# Mutating a nanobody against a DUF3775 domain-containing protein

The target was a DUF3775 domain-containing protein from Hyphomicrobiales.

Target sequence: MAVLPIDSEELSAILLRLRAIMAREENDVPDPGGNPGDDEVSAALQDLPDDLSREEVVEEIEALNDDQQDALVALCWLGRGDYEAQEWESALAMANERHEGSTAEYLLSHPLVPEQIEEGWEMLRESGELE

Starting nanobody, numbered sequentially rather than by an antibody scheme: QVQLQESGGGLVQPGGSLRLSCAASGSTSSIRIMGWYRQDPGKGRELVALIALNGNIKYAGSVKGRFTISRDNAKNTVYLEMSSLKPEDTAVYYCNAPTLIGDFTPRAFWGQGTQVTVSS

Predicted structure:
């Protein structure tokens, strides 16, 4: 059984901010501006404050305790397919063992991390591993 | 690249003790965590215990206080001392070594399993 040290509202907020930073850095998401009469596409990518910065997201992740930061990494690895849901404790243990340097920098270094964390979270929910 | 060999399973009466061993061989430099999962037929594997190079140990709640995990890093071997065994501890016990994996590579090595049966 897996227990996440981050509640679902907090995790959702972190994911939203990560997605926003990844979209602005133009990793794999096209620039939404270009349709002058269609605000729906622009609104999807600009629901967040215009002044959101990478440094603000780093500070948010760094404010989490070590267990919370390790859980984000382990969720990412689940979503990448490195671990199965039943192996959650192994993924979490590995994240703790490899906690070398900034978790925020690790998570922000890969454009697919928000999607991978979301997928890992869904894997835990669907498998019945979450309490 | 890594092979895990379990030993020490068997039949024991309730309240008895067993010691499981798991030796890793092959490309073992990537092994930082070793441990044990167990599985009843038709069910998923569940964690029993993990031990990391940094000394951190995790036990499943159902075995805490009865099982002790340890490792010999020079031999790449992990041990599970099981005491006060109960019928619900009956399972196939699998050795597990999660890996340090970058992008999209195999995740964990598993042994073939060793049967532990606790019955009168």

The structures and binding effects described here came from prediction, not measurement.

## Ile33Asp + Asp103Gly

In the model, Ile33Asp + Asp103Gly left the nanobody a poorer binder. Ile33 in CDR1 had rested against the target's Ala93, Met94 and Glu97, while Asp103 in CDR3 had no stable contact. The mutant could not be placed reliably. A carboxylate beside Glu97 was plausibly unfavorable, although neither mutation was tested alone.

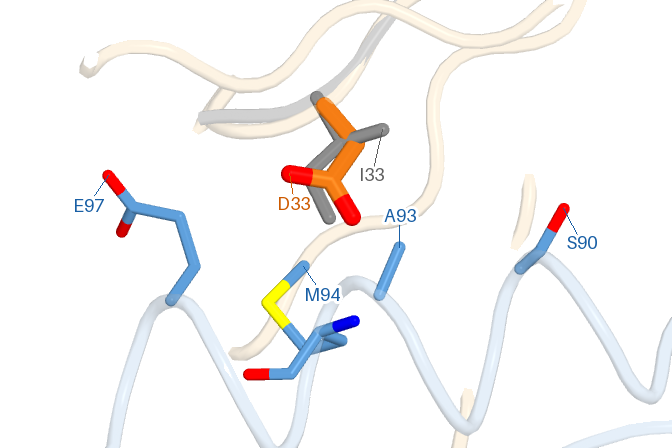
Ile33Asp on the earlier pose, with the old side chain gray, the new one orange, and target Ser90, Ala93, Met94 and Glu97 blue. Each close-up shows one of several predicted models, with close polar atoms joined by dashes; the description keeps to bonds found in a majority of the models.

## Thr99Phe + Ile101Gln

With Thr99Phe + Ile101Gln, the parent sequence remained the better predicted binder. Both CDR3 residues had only grazed the target, Thr99 at Tyr83 and Met94, and Ile101 at Arg80 and Asp82. Such light contacts explained little, and the design had no dependable pose.

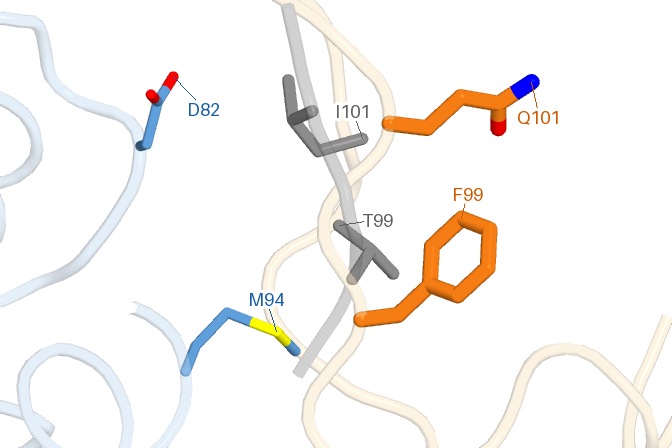
Thr99Phe + Ile101Gln with target Asp82 and Met94.

## Lys58Tyr

Lys58Tyr cost predicted affinity. The CDR2 lysine had lain against target Glu89 and formed a salt bridge with it. Neutral tyrosine cannot supply that charge, which may have mattered in this background, though the mutant's binding mode was uncertain.

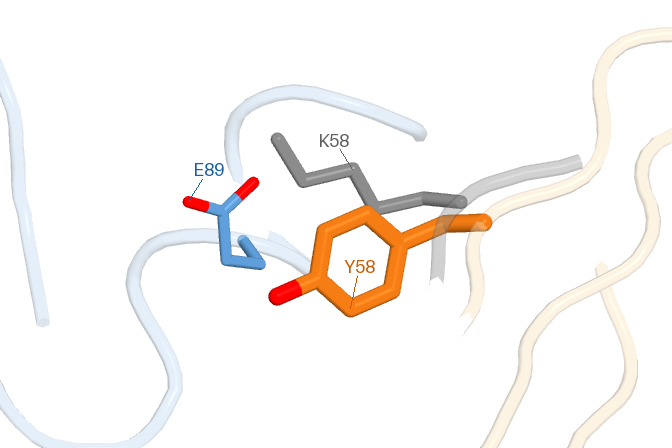
Lys58Tyr beside target Glu89.

## Leu50Val + Thr99Asn

When introduced together, Leu50Val + Thr99Asn impaired modelled binding. Leu50 in CDR2 had covered target Glu89 and Ser90, whereas the binder's Thr99 was marginal. The shorter valine may have fallen out of reach, but no convincing complex emerged and either mutation could have been responsible.

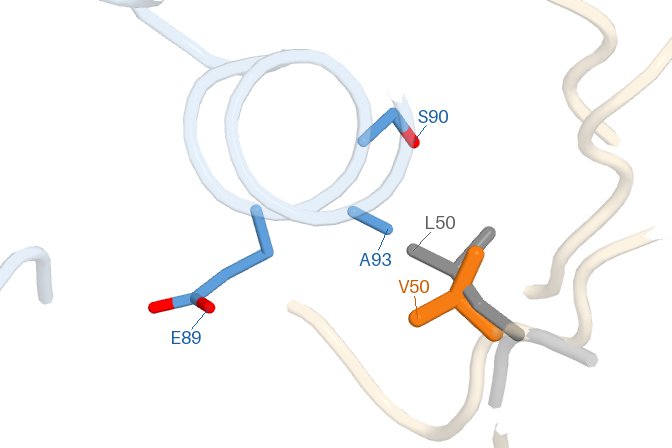
Leu50Val facing target Glu89, Ser90 and Ala93.

## Arg32Lys + Lys58His

For Arg32Lys + Lys58His, the prediction was weaker binding. Arg32 in CDR1 had formed a salt bridge with target Glu97, and Lys58 another with target Glu89. Lysine has less reach than arginine and histidine is mostly neutral, so either pairing could have suffered. There was no trustworthy pose to check.

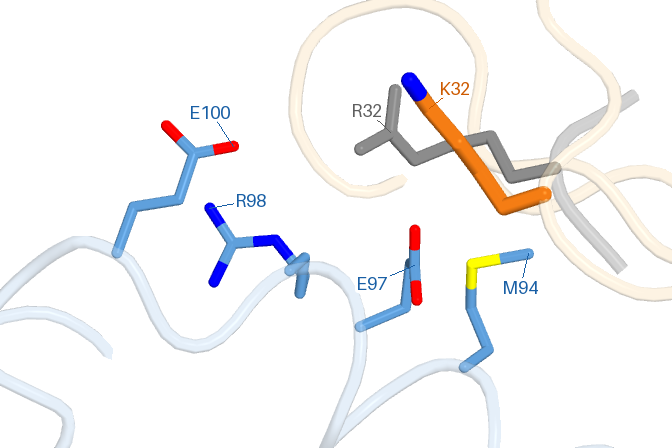
Arg32Lys with target Met94, Glu97, Arg98 and Glu100.

## Leu53Ser

In the model, Leu53Ser appeared to weaken binding. This CDR2 leucine had merely brushed target Glu97, and the serine design could not be positioned with confidence, so the contacts left the loss unexplained. The starting nanobody remained the parent sequence.

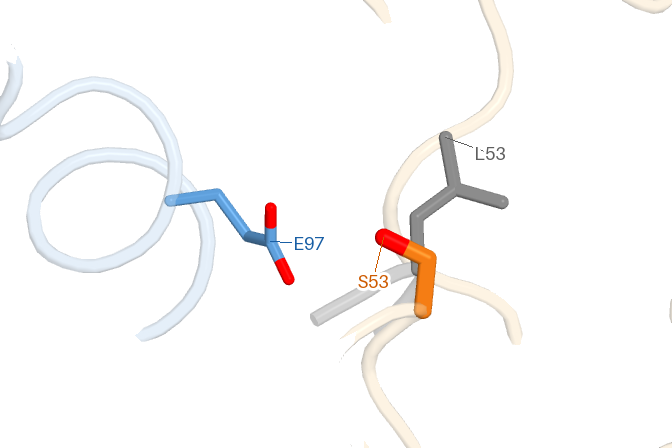
Leu53Ser near target Glu97.

## Thr105Ser

With Thr105Ser in place, the design outperformed the parent sequence in predicted binding and replaced it. Thr105 in CDR3 had skimmed target Asp82, and serine made no lasting contact. Elsewhere, framework Tyr37 gained a hydrogen bond to the backbone of target Ser90, while the binder's Leu50 lost its packing there. Any benefit was therefore probably indirect.

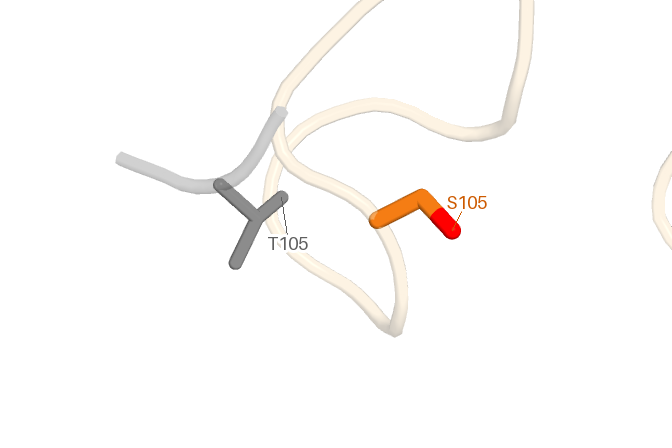
Thr105Ser, with the old binder laid onto the new pose and no target residue close enough to draw.

## Thr99Ile + Ile101Leu

As a result of Thr99Ile + Ile101Leu, predicted affinity fell sharply. In the new parent sequence, Thr99 made a backbone hydrogen bond to target Tyr83, and Ile101 nestled against target Trp77, Arg80, Asp82 and Tyr83. The mutant had no reliable pose. Altered bulk and branching may have disturbed this stretch of CDR3, though the two effects could not be separated.

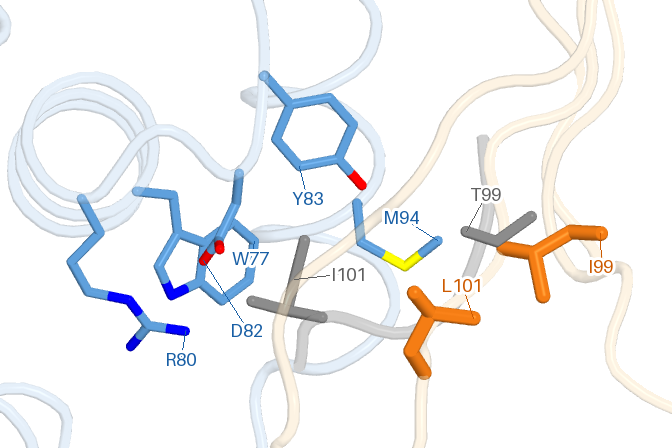
Thr99Ile + Ile101Leu on the earlier pose, with target Trp77, Arg80, Asp82, Tyr83 and Met94.

## Phe104Gly

Introducing Phe104Gly impaired predicted binding. The CDR3 phenylalanine had no persistent target contact, and the mutant's placement was uncertain, so the interface offered no explanation. Glycine might have loosened the loop as it was arranged in this parent sequence.

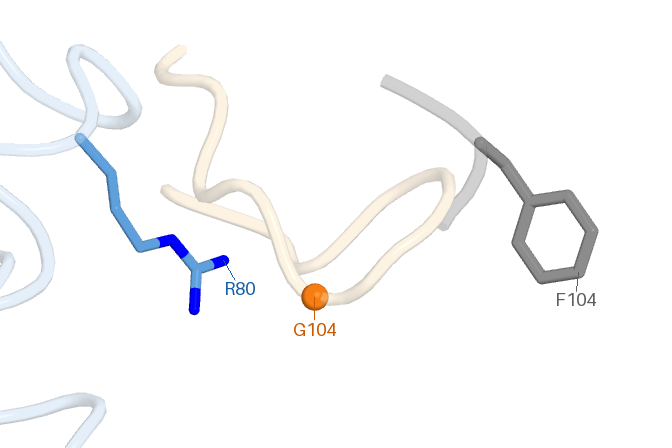
Phe104Gly on the earlier pose, near target Arg80.

## Pro98Asn

For Pro98Asn, the computed result was a large improvement in binding, and the mutation was kept. Pro98 in CDR3 had sat against target Tyr83 and Ser90; asparagine only lightly touched these and Met94. However, the binder's Leu50 regained its packing on target Ser90, its Asn54 gained a hydrogen bond to target Asn96, and its Phe104 backbone gained one to target Arg80.

The salt bridges from the binder's Arg32 and Lys58 disappeared, as did its Thr99 backbone bond. Removing the proline's constraint may have let the nanobody seat itself better overall.

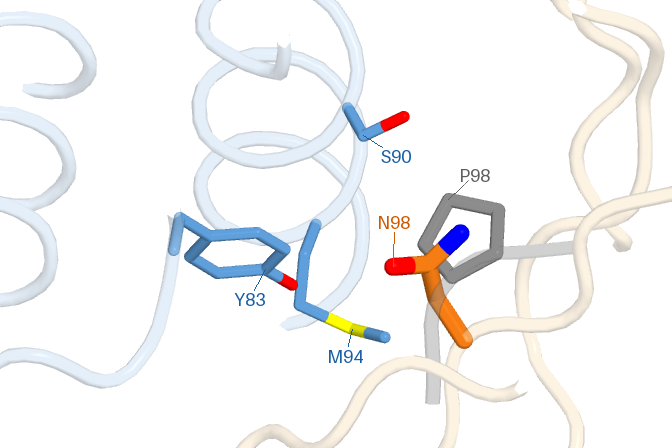
Pro98Asn among target Tyr83, Ser90 and Met94.

## Phe104Met

In the model, Phe104Met left binding about the same. Methionine lost the phenylalanine's backbone bond to target Arg80 and its packing against target Tyr106. Perhaps in compensation, the binder's Ser105 gained hydrogen bonds to target Arg80 and Asp82, and its Arg32 formed a salt bridge with target Glu100. The parent sequence was retained.

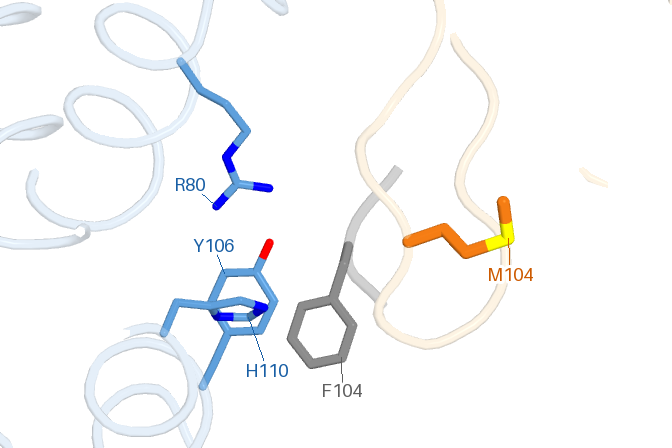
Phe104Met with target Arg80, Tyr106 and His110.

## Asn54Val + Ala108Arg

With Asn54Val + Ala108Arg, the design fell behind the parent sequence in predicted binding. Asn54 in CDR2 had hydrogen-bonded to target Asn96 and Glu97. Valine scarcely reached Glu97, and the binder's Asn56 also lost its bond to target Asn96.

In CDR3, Arg108 turned alanine's glancing contacts with target Tyr83 and Glu87 into packing, adding a salt bridge to Glu87 and a hydrogen bond to the target's Asp82 backbone. The lost polar network plausibly outweighed these gains, but neither mutation was isolated.

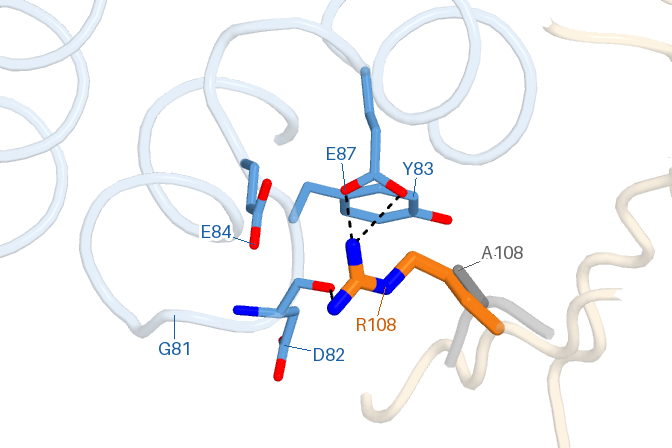
Ala108Arg with target Gly81, Asp82, Tyr83, Glu84 and Glu87.

## Phe104Gly in the Asn98 background

Predicted affinity was essentially neither gained nor lost through Phe104Gly this time, and it was not carried forward. Glycine gave up the bond to target Arg80 and only skirted target Trp77, Arg98 and Tyr106. Meanwhile, the binder's Asn98 settled against target Met94 and its Ser105 bonded to Arg80. The contrast with the earlier glycine design suggested that tolerance here depended on the surrounding loop.

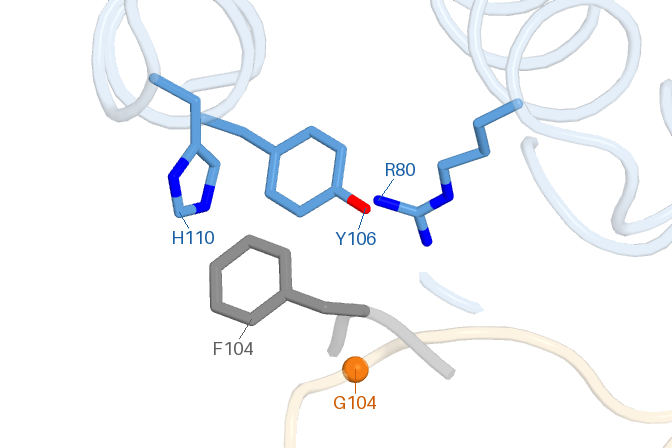
Phe104Gly with target Arg80, Tyr106 and His110.

## Ile33Val + Ala108Pro

Once introduced, Ile33Val + Ala108Pro improved predicted binding, giving a new parent sequence. Valine kept the nonpolar contacts with target Ala93 and Met94 but dropped Glu97, while proline packed against target Tyr83, which alanine had hardly reached. The binder's Asn98 gained packing on target Met94 and its Trp110 a hydrogen bond to target Glu87, although its Leu50 came away from target Ser90. A neater fit at 33, a stiffer CDR3, or both could have helped.

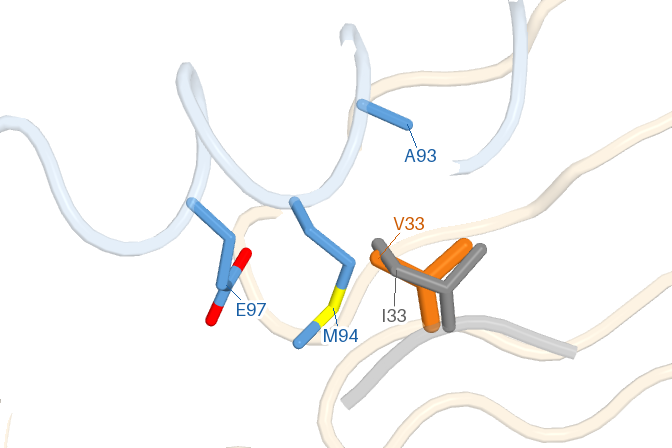
Ile33Val facing target Ala93, Met94 and Glu97.

## Ser105Arg

For Ser105Arg, modelled binding held about level, and the parent sequence stayed. Serine had made only faint contact with target Arg80. Arginine formed a salt bridge with target Asp82 but brought its positive charge close to Arg80, so attraction and repulsion may have cancelled. The binder's Lys58 also recovered its bridge to target Glu89, and its Phe104 backbone bonded to target Tyr106, without net benefit.

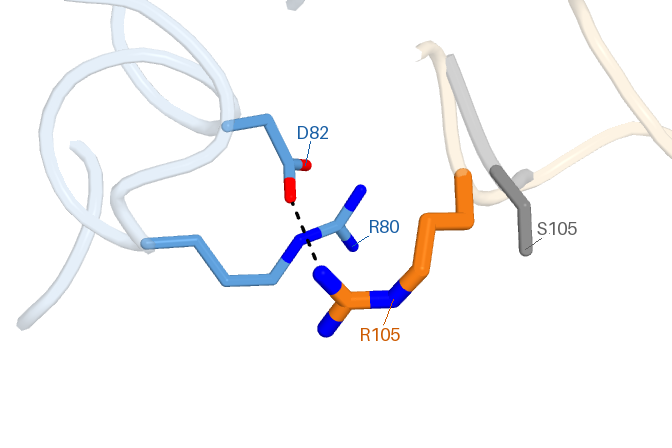
Ser105Arg beside target Arg80 and Asp82.

## The resulting nanobody and what the target favored

The best design carried Ile33Val + Pro98Asn + Thr105Ser + Ala108Pro. It was predicted to bind far better than the starting nanobody, with a confidently modelled interface.

Final sequence: QVQLQESGGGLVQPGGSLRLSCAASGSTSSIRVMGWYRQDPGKGRELVALIALNGNIKYAGSVKGRFTISRDNAKNTVYLEMSSLKPEDTAVYYCNANTLIGDFSPRPFWGQGTQVTVSS

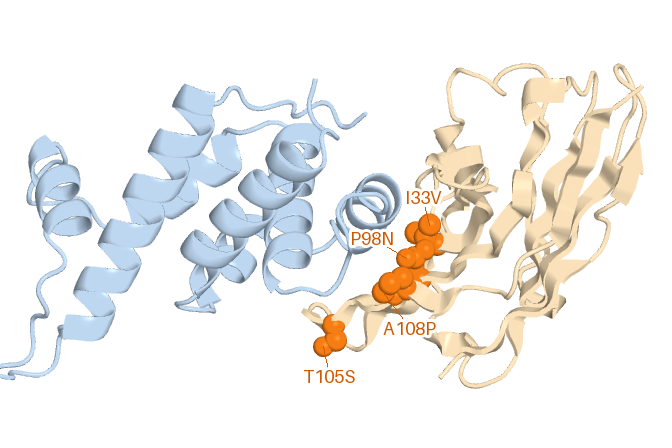
The final complex, with the target pale blue, the binder pale orange and the mutated side chains as orange spheres.

The predictions favored compact nonpolar side chains on the target's hydrophobic surface: binder Val33 and Leu100 on Met94, and binder Pro106 and Pro108 on Tyr83. The nanobody's Leu47 and Leu50 lay along target Glu89, and its aromatic Tyr37 and Trp110 against target Glu87.

Neutral hydrogen-bonding side chains completed the interface. Binder Asn54 and Asn56 engaged target Asn96, binder Tyr37 and Asn96 engaged target Ser90, and binder Asn98 engaged target Tyr83. The best-isolated preferences were asparagine over proline at 98 and serine over threonine at 105. With Asn98 present, position 104 tolerated methionine or glycine.

The predictions argued against Leu53Ser and Lys58Tyr in the starting background and, on paired evidence only, against an acid at 33, valine at 50 or 54, and the replacements tried at 99 and 101. Designs that added salt bridges brought no predicted gain, so this acidic target appeared to reward close packing and well-placed hydrogen bonds more than extra positive charge.